Redesigning a minibinder against a tetratricopeptide repeat protein

Our target is a tetratricopeptide repeat protein from Didymodactylos carnosus: MGELDKAEKYYKRLLSELTVGDSGIADCYIGLGLVHRDKGEYDLALMNYEKALKIELKALPPDHPLLASTYSNIGLLHEATRTWQSALEYHSKAAEIRRKSLPTTHPQLVTTENDIRRVKAQLK

We start from this minibinder: PFKKLAKIFKKLAKVIFERFSKIDDKEEAKELIKKFLDANDEIVEKDADEYIEMKENGELSEEEVEDFREFLSAAARVFRILAELKSELNS

This is the structural model for those sequences.
């Protein structure tokens, strides 16, 4: 079984065993989003990311590192679909969180700043 | 049993997150991610099969079912963090 198919089966199995309110549901949706993105199934990837984001916005404080990761995932997906303004908006949300909590040399913040620069170049 | 595993996996997720924030060598990070993914897959599959048999036989209390779901949630967090780091390192 391929690595992506194994990962997809795993996340779907976890979802079938979890119930409303379990903290792992959003994490499973992120995992499925990553699998679908890697398969080039961008509409399915976005649908899963949006499900995860809805749960996380309700459950996590607005400066939580996992929320920054979710915003970054959505931003990268919008880059893949060439929706550059949306990509900029989501990368900016991730950067806002990361700038508050991470030093400027931190790899995650550097990556997010590079993502913003790359997307801005596309908008010109 | 599952409650203890859930605590172990929650701690593992924190350790993985903190450790990767300090790793600068992308190839070392990729190998570490693979080792953690393989280990977590083996652990989760073994315990899931045992749980399914007991659940089908009506052998689990409501508390044990809840403990199992807590364990699965912790495992989902570990796999998500590892998958996101793998994705970032390959970009």
């Amino acid at each position: 079984m391929g690595e992506l198919d194994k990962a997809e089966k795993y996340y779907k199995r976890l979802l079938s065993e979890l119930t409303v309110g379990d903290s792992g549901i959003a994490d499973c949706y992120i995992g499925l989003g990553l699998v679908h993105r890697d398969k080039g199934e961008y509409d399915l990837a976005l649908m899963n990311y949006e499900k995860a984001l809805k749960i996380e916005l309700k459950a996590l404080p607005p400066d939580h590192p996992l929320l920054a990761s979710t915003y970054s995932n959505i931003g990268l997906l919008h880059e893949a679909t060439r929706t550059w303004q949306s990509a900029l908006e989501y990368h900016s949300k991730a950067a806002e969180i990361r700038r508050k909590s991470l030093p400027t040399t931190h790899p995650q913040l550097v990556t997010t700043e590079n993502d913003i620069r790359r997307v801005k170049a596309q908008l010109k | 049993p599952f409650k203890k595993l859930a605590k172990i996996f929650k701690k593992l997720a924190k350790v993985i997150f903190e450790r990767f924030s300090k790793i600068d060598d992308k190839e070392e990070a990729k190998e570490l991610i693979k080792k953690f993914l393989d280990a977590n897959d083996e652990i989760v599959e073994k315990d899931a099969d045992e749980y399914i048999e007991m659940k089908e036989n009506g052998e689990l209390s409501e508390e044990e079912v809840e403990d199992f779901r807590e364990f699965l949630s912790a495992a989902a967090r570990v796999f998500r963090i590892l998958a996101e780091l793998k994705s970032e390192l390959n970009s």

Every structure here is predicted, and every effect on binding is judged from those models rather than measured.

In round one, the binder takes I52R and L72V, and its predicted interaction gains strength over the starting design. On helix 2, I52 only grazes the target's R13, whereas arginine forms a salt bridge with target E17, despite lying near R13's positive charge. On helix 3, the smaller V72 keeps leucine's packing against target L14, E17 and L18. The new bridge is a plausible cause, though the mutations arrive together. We carry both forward in our template, the best design so far.

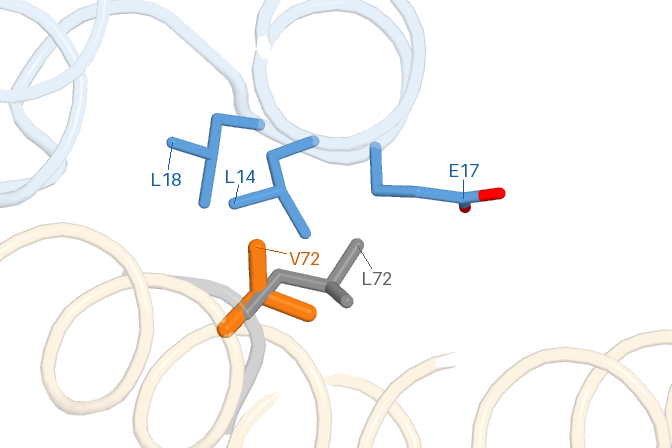
Here is L72V beside target L14, E17 and L18, with the old side chain gray, the new one orange and the target's residues blue. In every panel, a dashed line is a polar contact in that particular model; only those that persist from model to model count as bonds in the text.

If we next introduce R52E and E84F, binding is predicted to weaken sharply. Position 52 now sets a negative charge beside the target's E17, turning attraction into likely repulsion. On helix 3, phenylalanine rests against target S69 but cannot make glutamate's hydrogen bond to target N73. Either loss could matter.

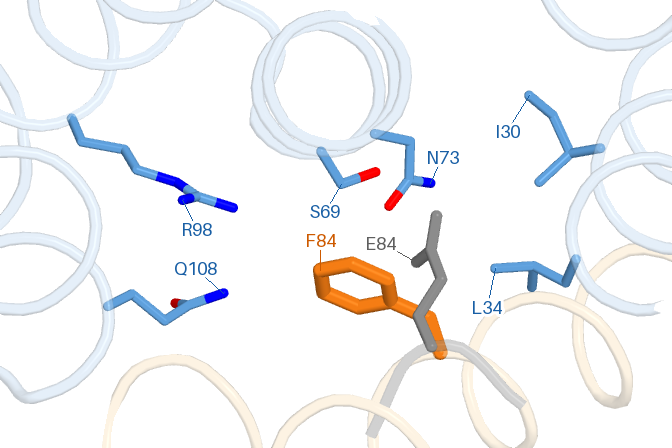
E84F appears with target residues including S69 and N73.

With V72G and E88D, the computed affinity drops steeply. Glycine has no side chain to fill valine's space, and it only brushes the target's L14 and L18. Position 88 has no lasting contact before or after, so I suspect the lost hydrophobic packing, perhaps along with glycine's tendency to loosen a helix.

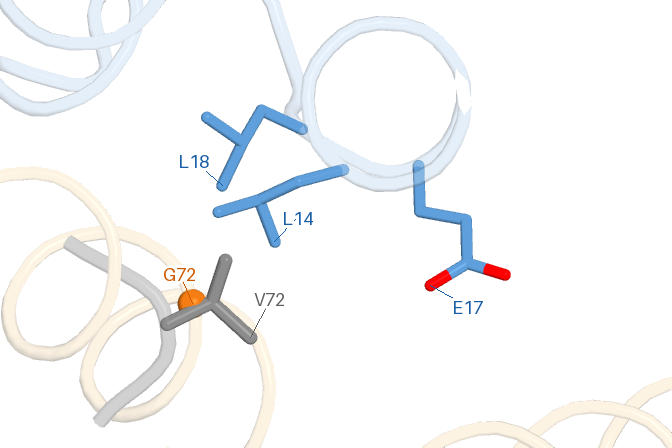
V72G is shown beside target L14, E17 and L18.

Round four brings D41V and S73R, and the modelled interaction keeps the template's strength. Valine, on helix 2, lies against target Y10 as aspartate did. On helix 3, R73 trades serine's hydrogen bond to the backbone of target G24 for a salt bridge with target D22. But the binder's R69 loses its own bridge to D22, so we may simply have swapped one arginine for another. The template stays.

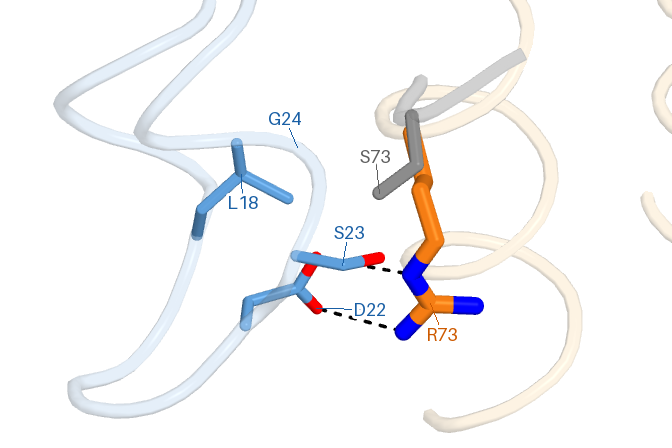
S73R sits by target L18, D22, S23 and G24.

If F68A and R77V go into helix 3, we expect much weaker binding. In the template, F68 leans on target E17, while R77 lies against target L66 and forms a salt bridge with target D27. Shorter side chains would probably forfeit these contacts, but the variant cannot be placed reliably on the target.

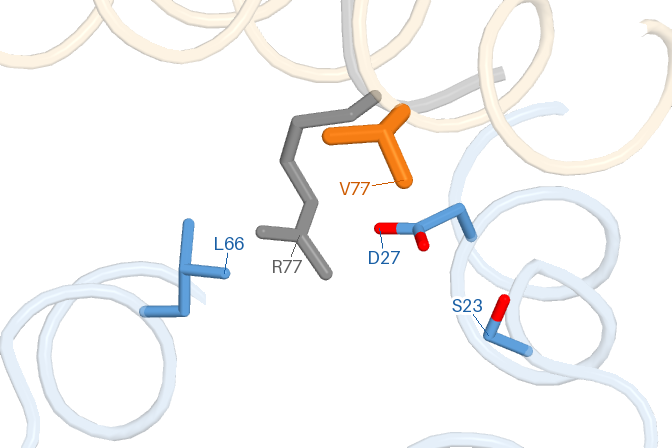
R77V is drawn with target S23, D27 and L66.

Where A83D and K86N are made, predicted affinity falls a long way, again without a trustworthy bound structure. On the template's helix 3, A83 lightly touches target Y11 and L34, and K86 pairs with target E3. The trouble could be a charge in greasy surroundings, the missing salt bridge, or both.

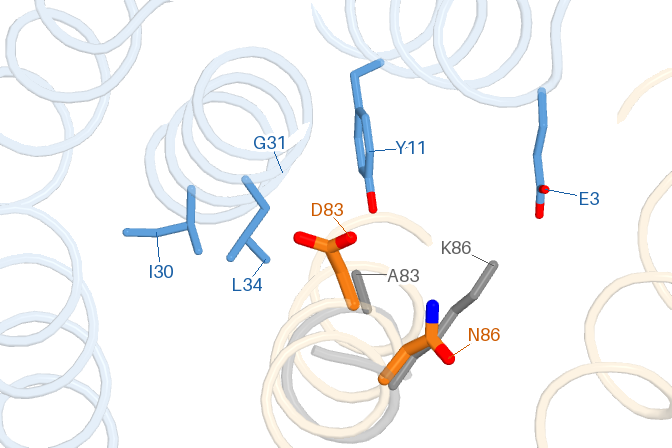
A83D and K86N are laid onto the template's pose, near target E3, Y11 and L34.

Now take K86Q alone: the computed interaction is about as strong as the template's. Glutamine gives up the bridge to target E3 and finds no other partner, so that bridge looks dispensable. This shifts suspicion in the previous round toward A83D, although asparagine and glutamine need not behave alike. We keep K86.

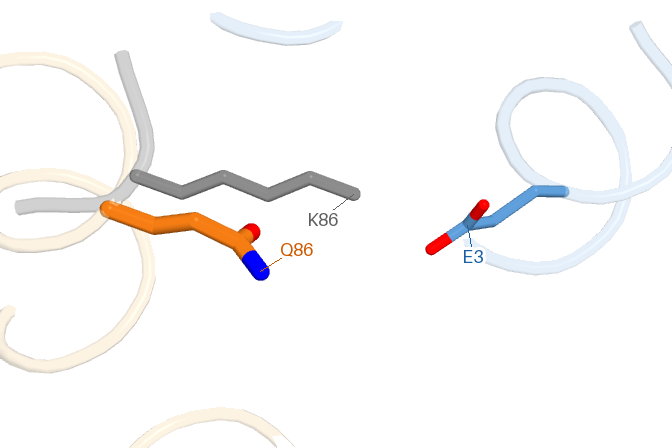
K86Q is shown with target E3.

If we introduce N40R, predicted binding stays about the same. The asparagine on helix 2 has no regular partner, while arginine settles against target Y10. Meanwhile the binder's D41 and E45 lose their packing on that ring, so the gain and losses may cancel. We leave this mutation behind.

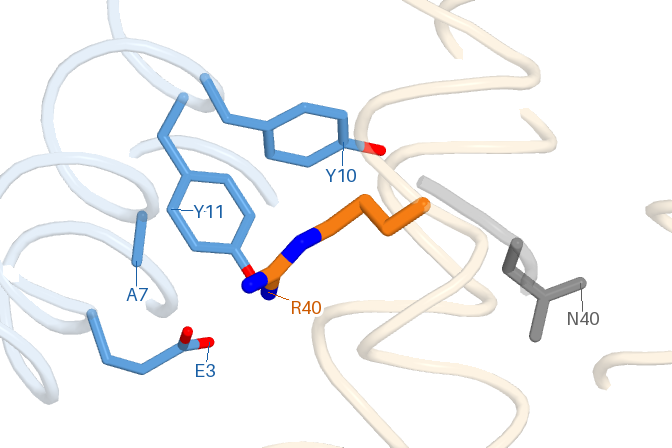
N40R appears beside target E3, A7, Y10 and Y11.

With F68L and K86Y in round nine, the modelled affinity slips. Leucine loses phenylalanine's packing on target E17, tyrosine loses the bridge to target E3, and neither finds a steady replacement. Since K86Q shed that bridge harmlessly, the missing ring at 68 is the likelier cause.

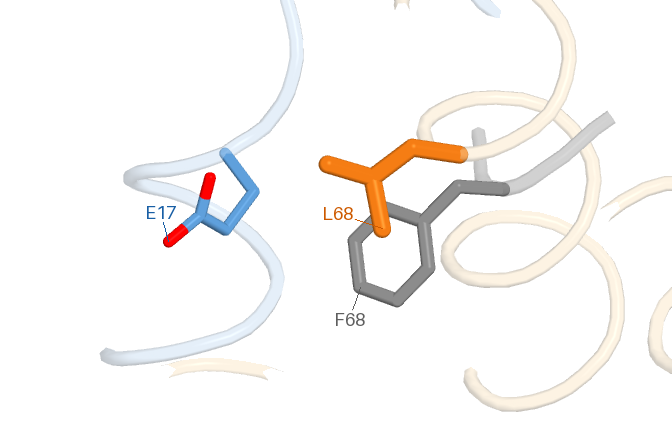
F68L is drawn next to target E17.

The variant with R80V and E84K loses a great deal of predicted strength, and no dependable binding arrangement emerges. Consider what R80 does from helix 3. It forms salt bridges with target D27 and E56, lies against target I30, and hydrogen bonds to target T70 and the backbone of L66. Valine has neither the reach nor the polar groups for that job. E84K also reverses a charge, so we cannot divide the blame.

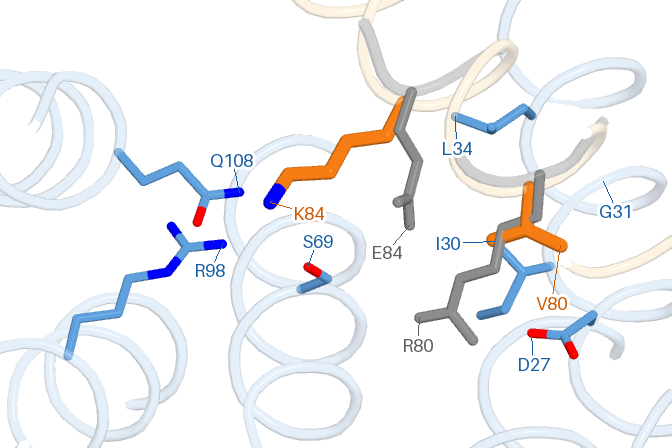
R80V and E84K are overlaid on the template's pose, with target residues including D27, I30 and R98.

If S21T is made on helix 1, binding is expected to hold roughly level. Serine skims the target's H106 and P107, and threonine skims only H106. A conservative change at the fringe seems to matter little, and the template is unchanged.

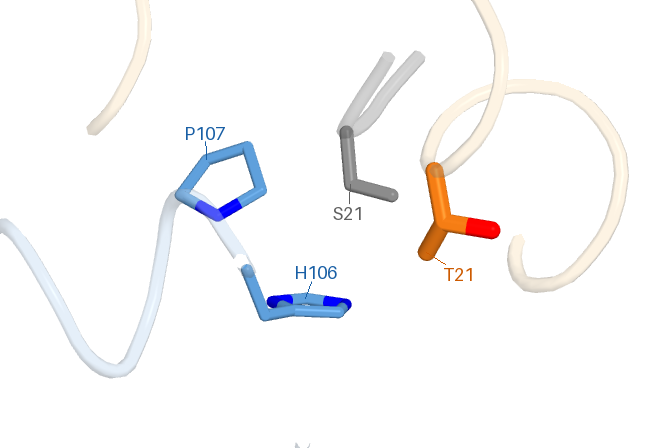
S21T is shown near target H106 and P107.

Where A48E and E84R are made, computed affinity plunges, and the binder's placement becomes uncertain. In the template, A48 on helix 2 just reaches target R13, and E84 hydrogen bonds to target N73. A positive charge at 84 might sit poorly near the target's R98, but we have no reliable new contacts to confirm that.

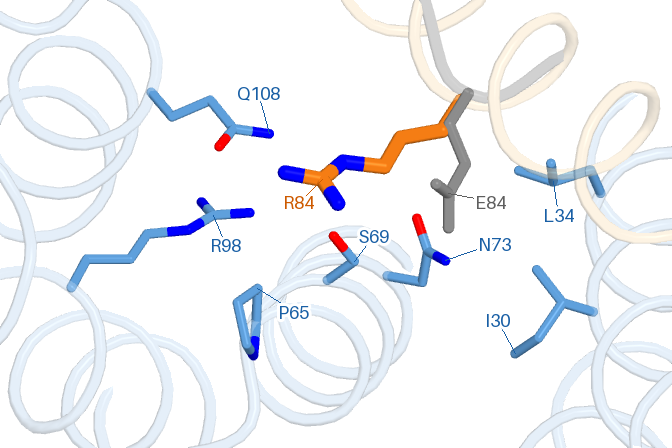
E84R is laid onto the template's pose, among target residues including S69, N73 and R98.

Round thirteen pairs A83P with E88D, and the predicted interaction is far weaker than the template's. There is no convincing complex to inspect. Position 88 has no steady contact in the template, whereas A83 sits close to target Y11 and L34. Proline lacks the backbone hydrogen that a helix needs, so it may distort helix 3.

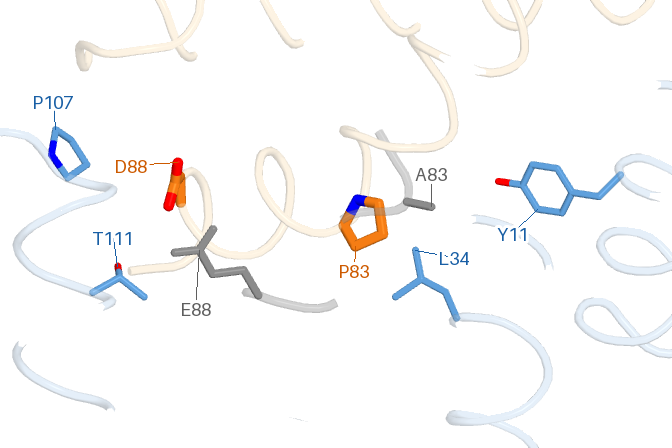
A83P and E88D appear with target Y11, L34, P107 and T111.

If we introduce D41M alone, predicted binding improves greatly. Aspartate contacts only target Y10, while methionine lies against both Y10 and Y11. Elsewhere, binder K34 meets target E3, and target R13 exchanges its salt bridge with binder E45 for a hydrogen bond to the backbone of binder A48. A long, flexible, nonpolar side chain probably suits these aromatic rings better than a short, charged one. This becomes our template.

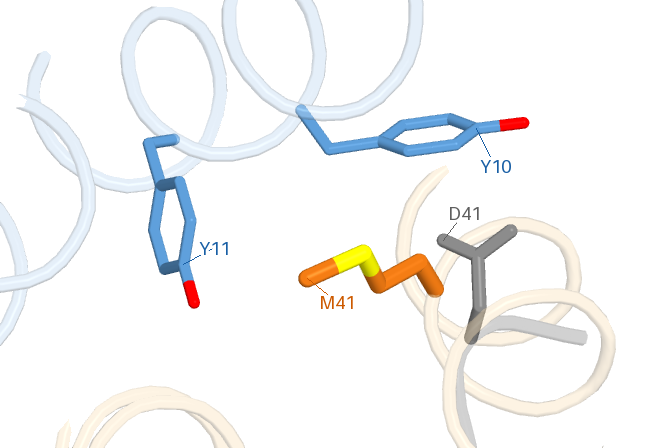
D41M is shown against target Y10 and Y11.

With M41L and S73V, the modelled affinity declines. Leucine keeps target Y10 but loses Y11, and the earlier valine at 41 also reached only Y10, so being nonpolar may not be enough. At 73, valine cannot make serine's hydrogen bond to target G24, and binder R69 loses its packing on target L18 and T19. Both mutations could contribute.

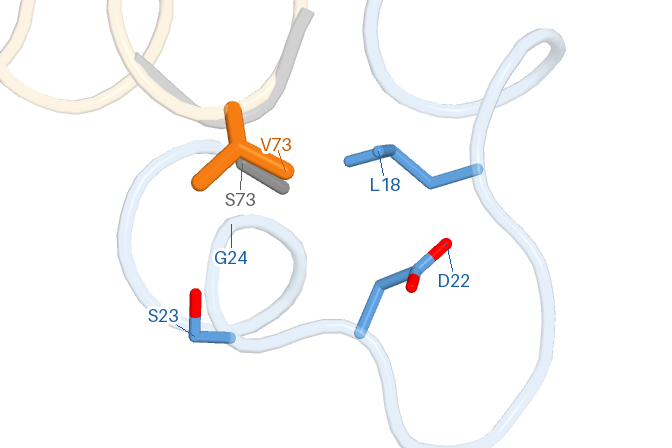
S73V is drawn with target L18, D22, S23 and G24.

Next come F79R and L85Y on helix 3, and the computed interaction gains strength over the template. F79 packs against target Y11 and L14, with a backbone hydrogen bond to Y11. Arginine lies against both target tyrosines, Y10 and Y11, and hydrogen bonds to Y11, plausibly because its flat, charged tip suits aromatic rings. Y85 makes no lasting contact, but binder F17 now meets target P107 and Q108, so an indirect contribution is possible. Both mutations join the template.

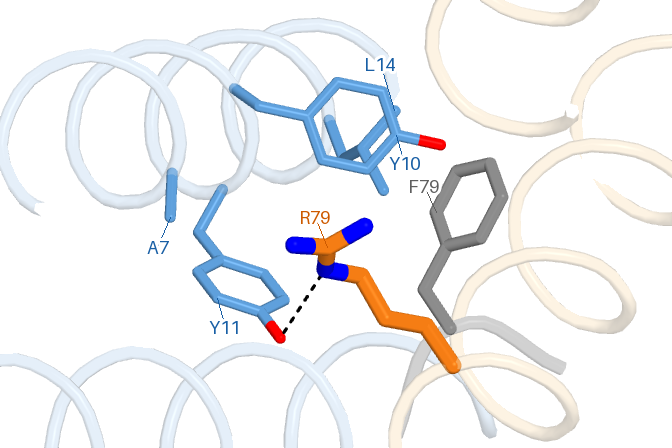
F79R appears among target A7, Y10, Y11 and L14.

If D49L and A83F are introduced, binding is predicted to weaken. Leucine removes a salt bridge between helix 2 and target R13, while phenylalanine adds packing on target L34 and V35. Either that packing fails to repay the lost bridge, or the larger ring has a cost of its own.

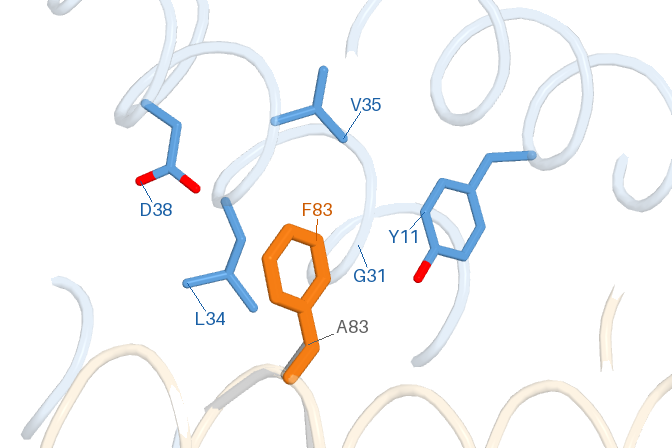
A83F is shown with target residues including L34 and V35.

Where E84M and E88Y are made, predicted affinity falls sharply. In this template, E84 rests against target I30 and N73 and hydrogen bonds to N73, while E88 rests on target T111. Methionine merely grazes target S69, and tyrosine only brushes target P107 and T111. Binder F17 also loses its packing, suggesting that this whole side of the interface loosens.

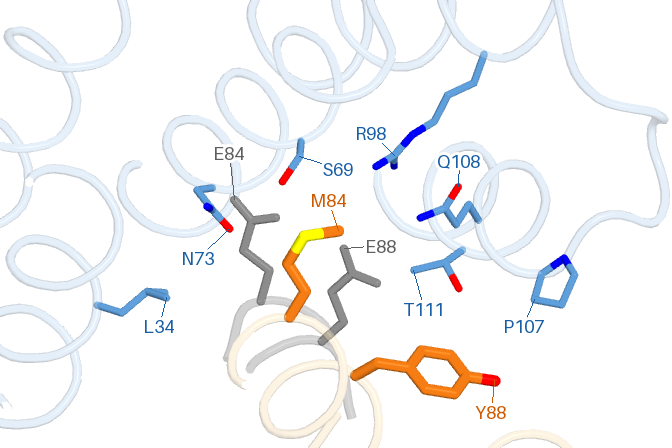
E84M and E88Y are drawn with target residues including S69, N73, P107 and T111.

So our best design comes from round sixteen. It carries D41M, I52R, L72V, F79R and L85Y, and is predicted to bind far better than the start, with a confidently modelled interface.

Here is its sequence: PFKKLAKIFKKLAKVIFERFSKIDDKEEAKELIKKFLDANMEIVEKDADEYREMKENGELSEEEVEDFREFVSAAARVRRILAEYKSELNS

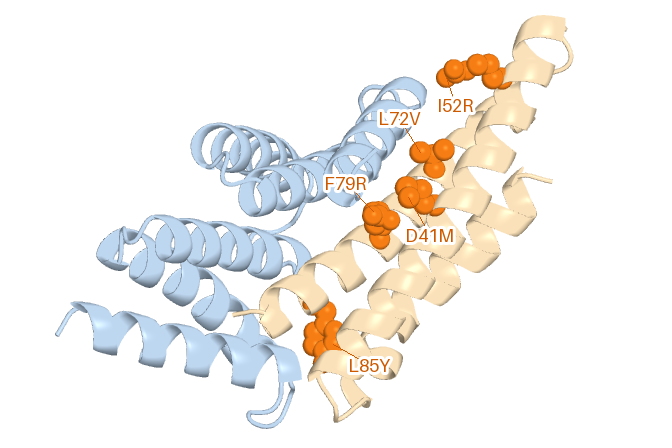
The whole final complex has the target in pale blue and the binder in pale orange, with side chains that differ from the start as orange spheres.

What, then, does this target want? Around its Y10 and Y11, the predictions favor methionine at binder position 41, the clearest single gain, and arginine at 79. In the final model, M41 keeps Y10 while R79 touches both rings. The predictions also favor complementary charges: binder R52 for target E17, R69 for target D22, R77 and R80 for target D27, and D49 for target R13. Around those, they favor an aromatic ring at 68, a hydrophobic side chain at 72, serine at 73 for the target's backbone, and glutamate at 84 for target N73.

They argue against glycine at 72, a negative charge at 52, shortening R77 or R80, and replacing A83 or E84, though each of those warnings comes from paired mutations. Binder positions 21, 40 and 86 look more forgiving, at least for the single changes we have seen.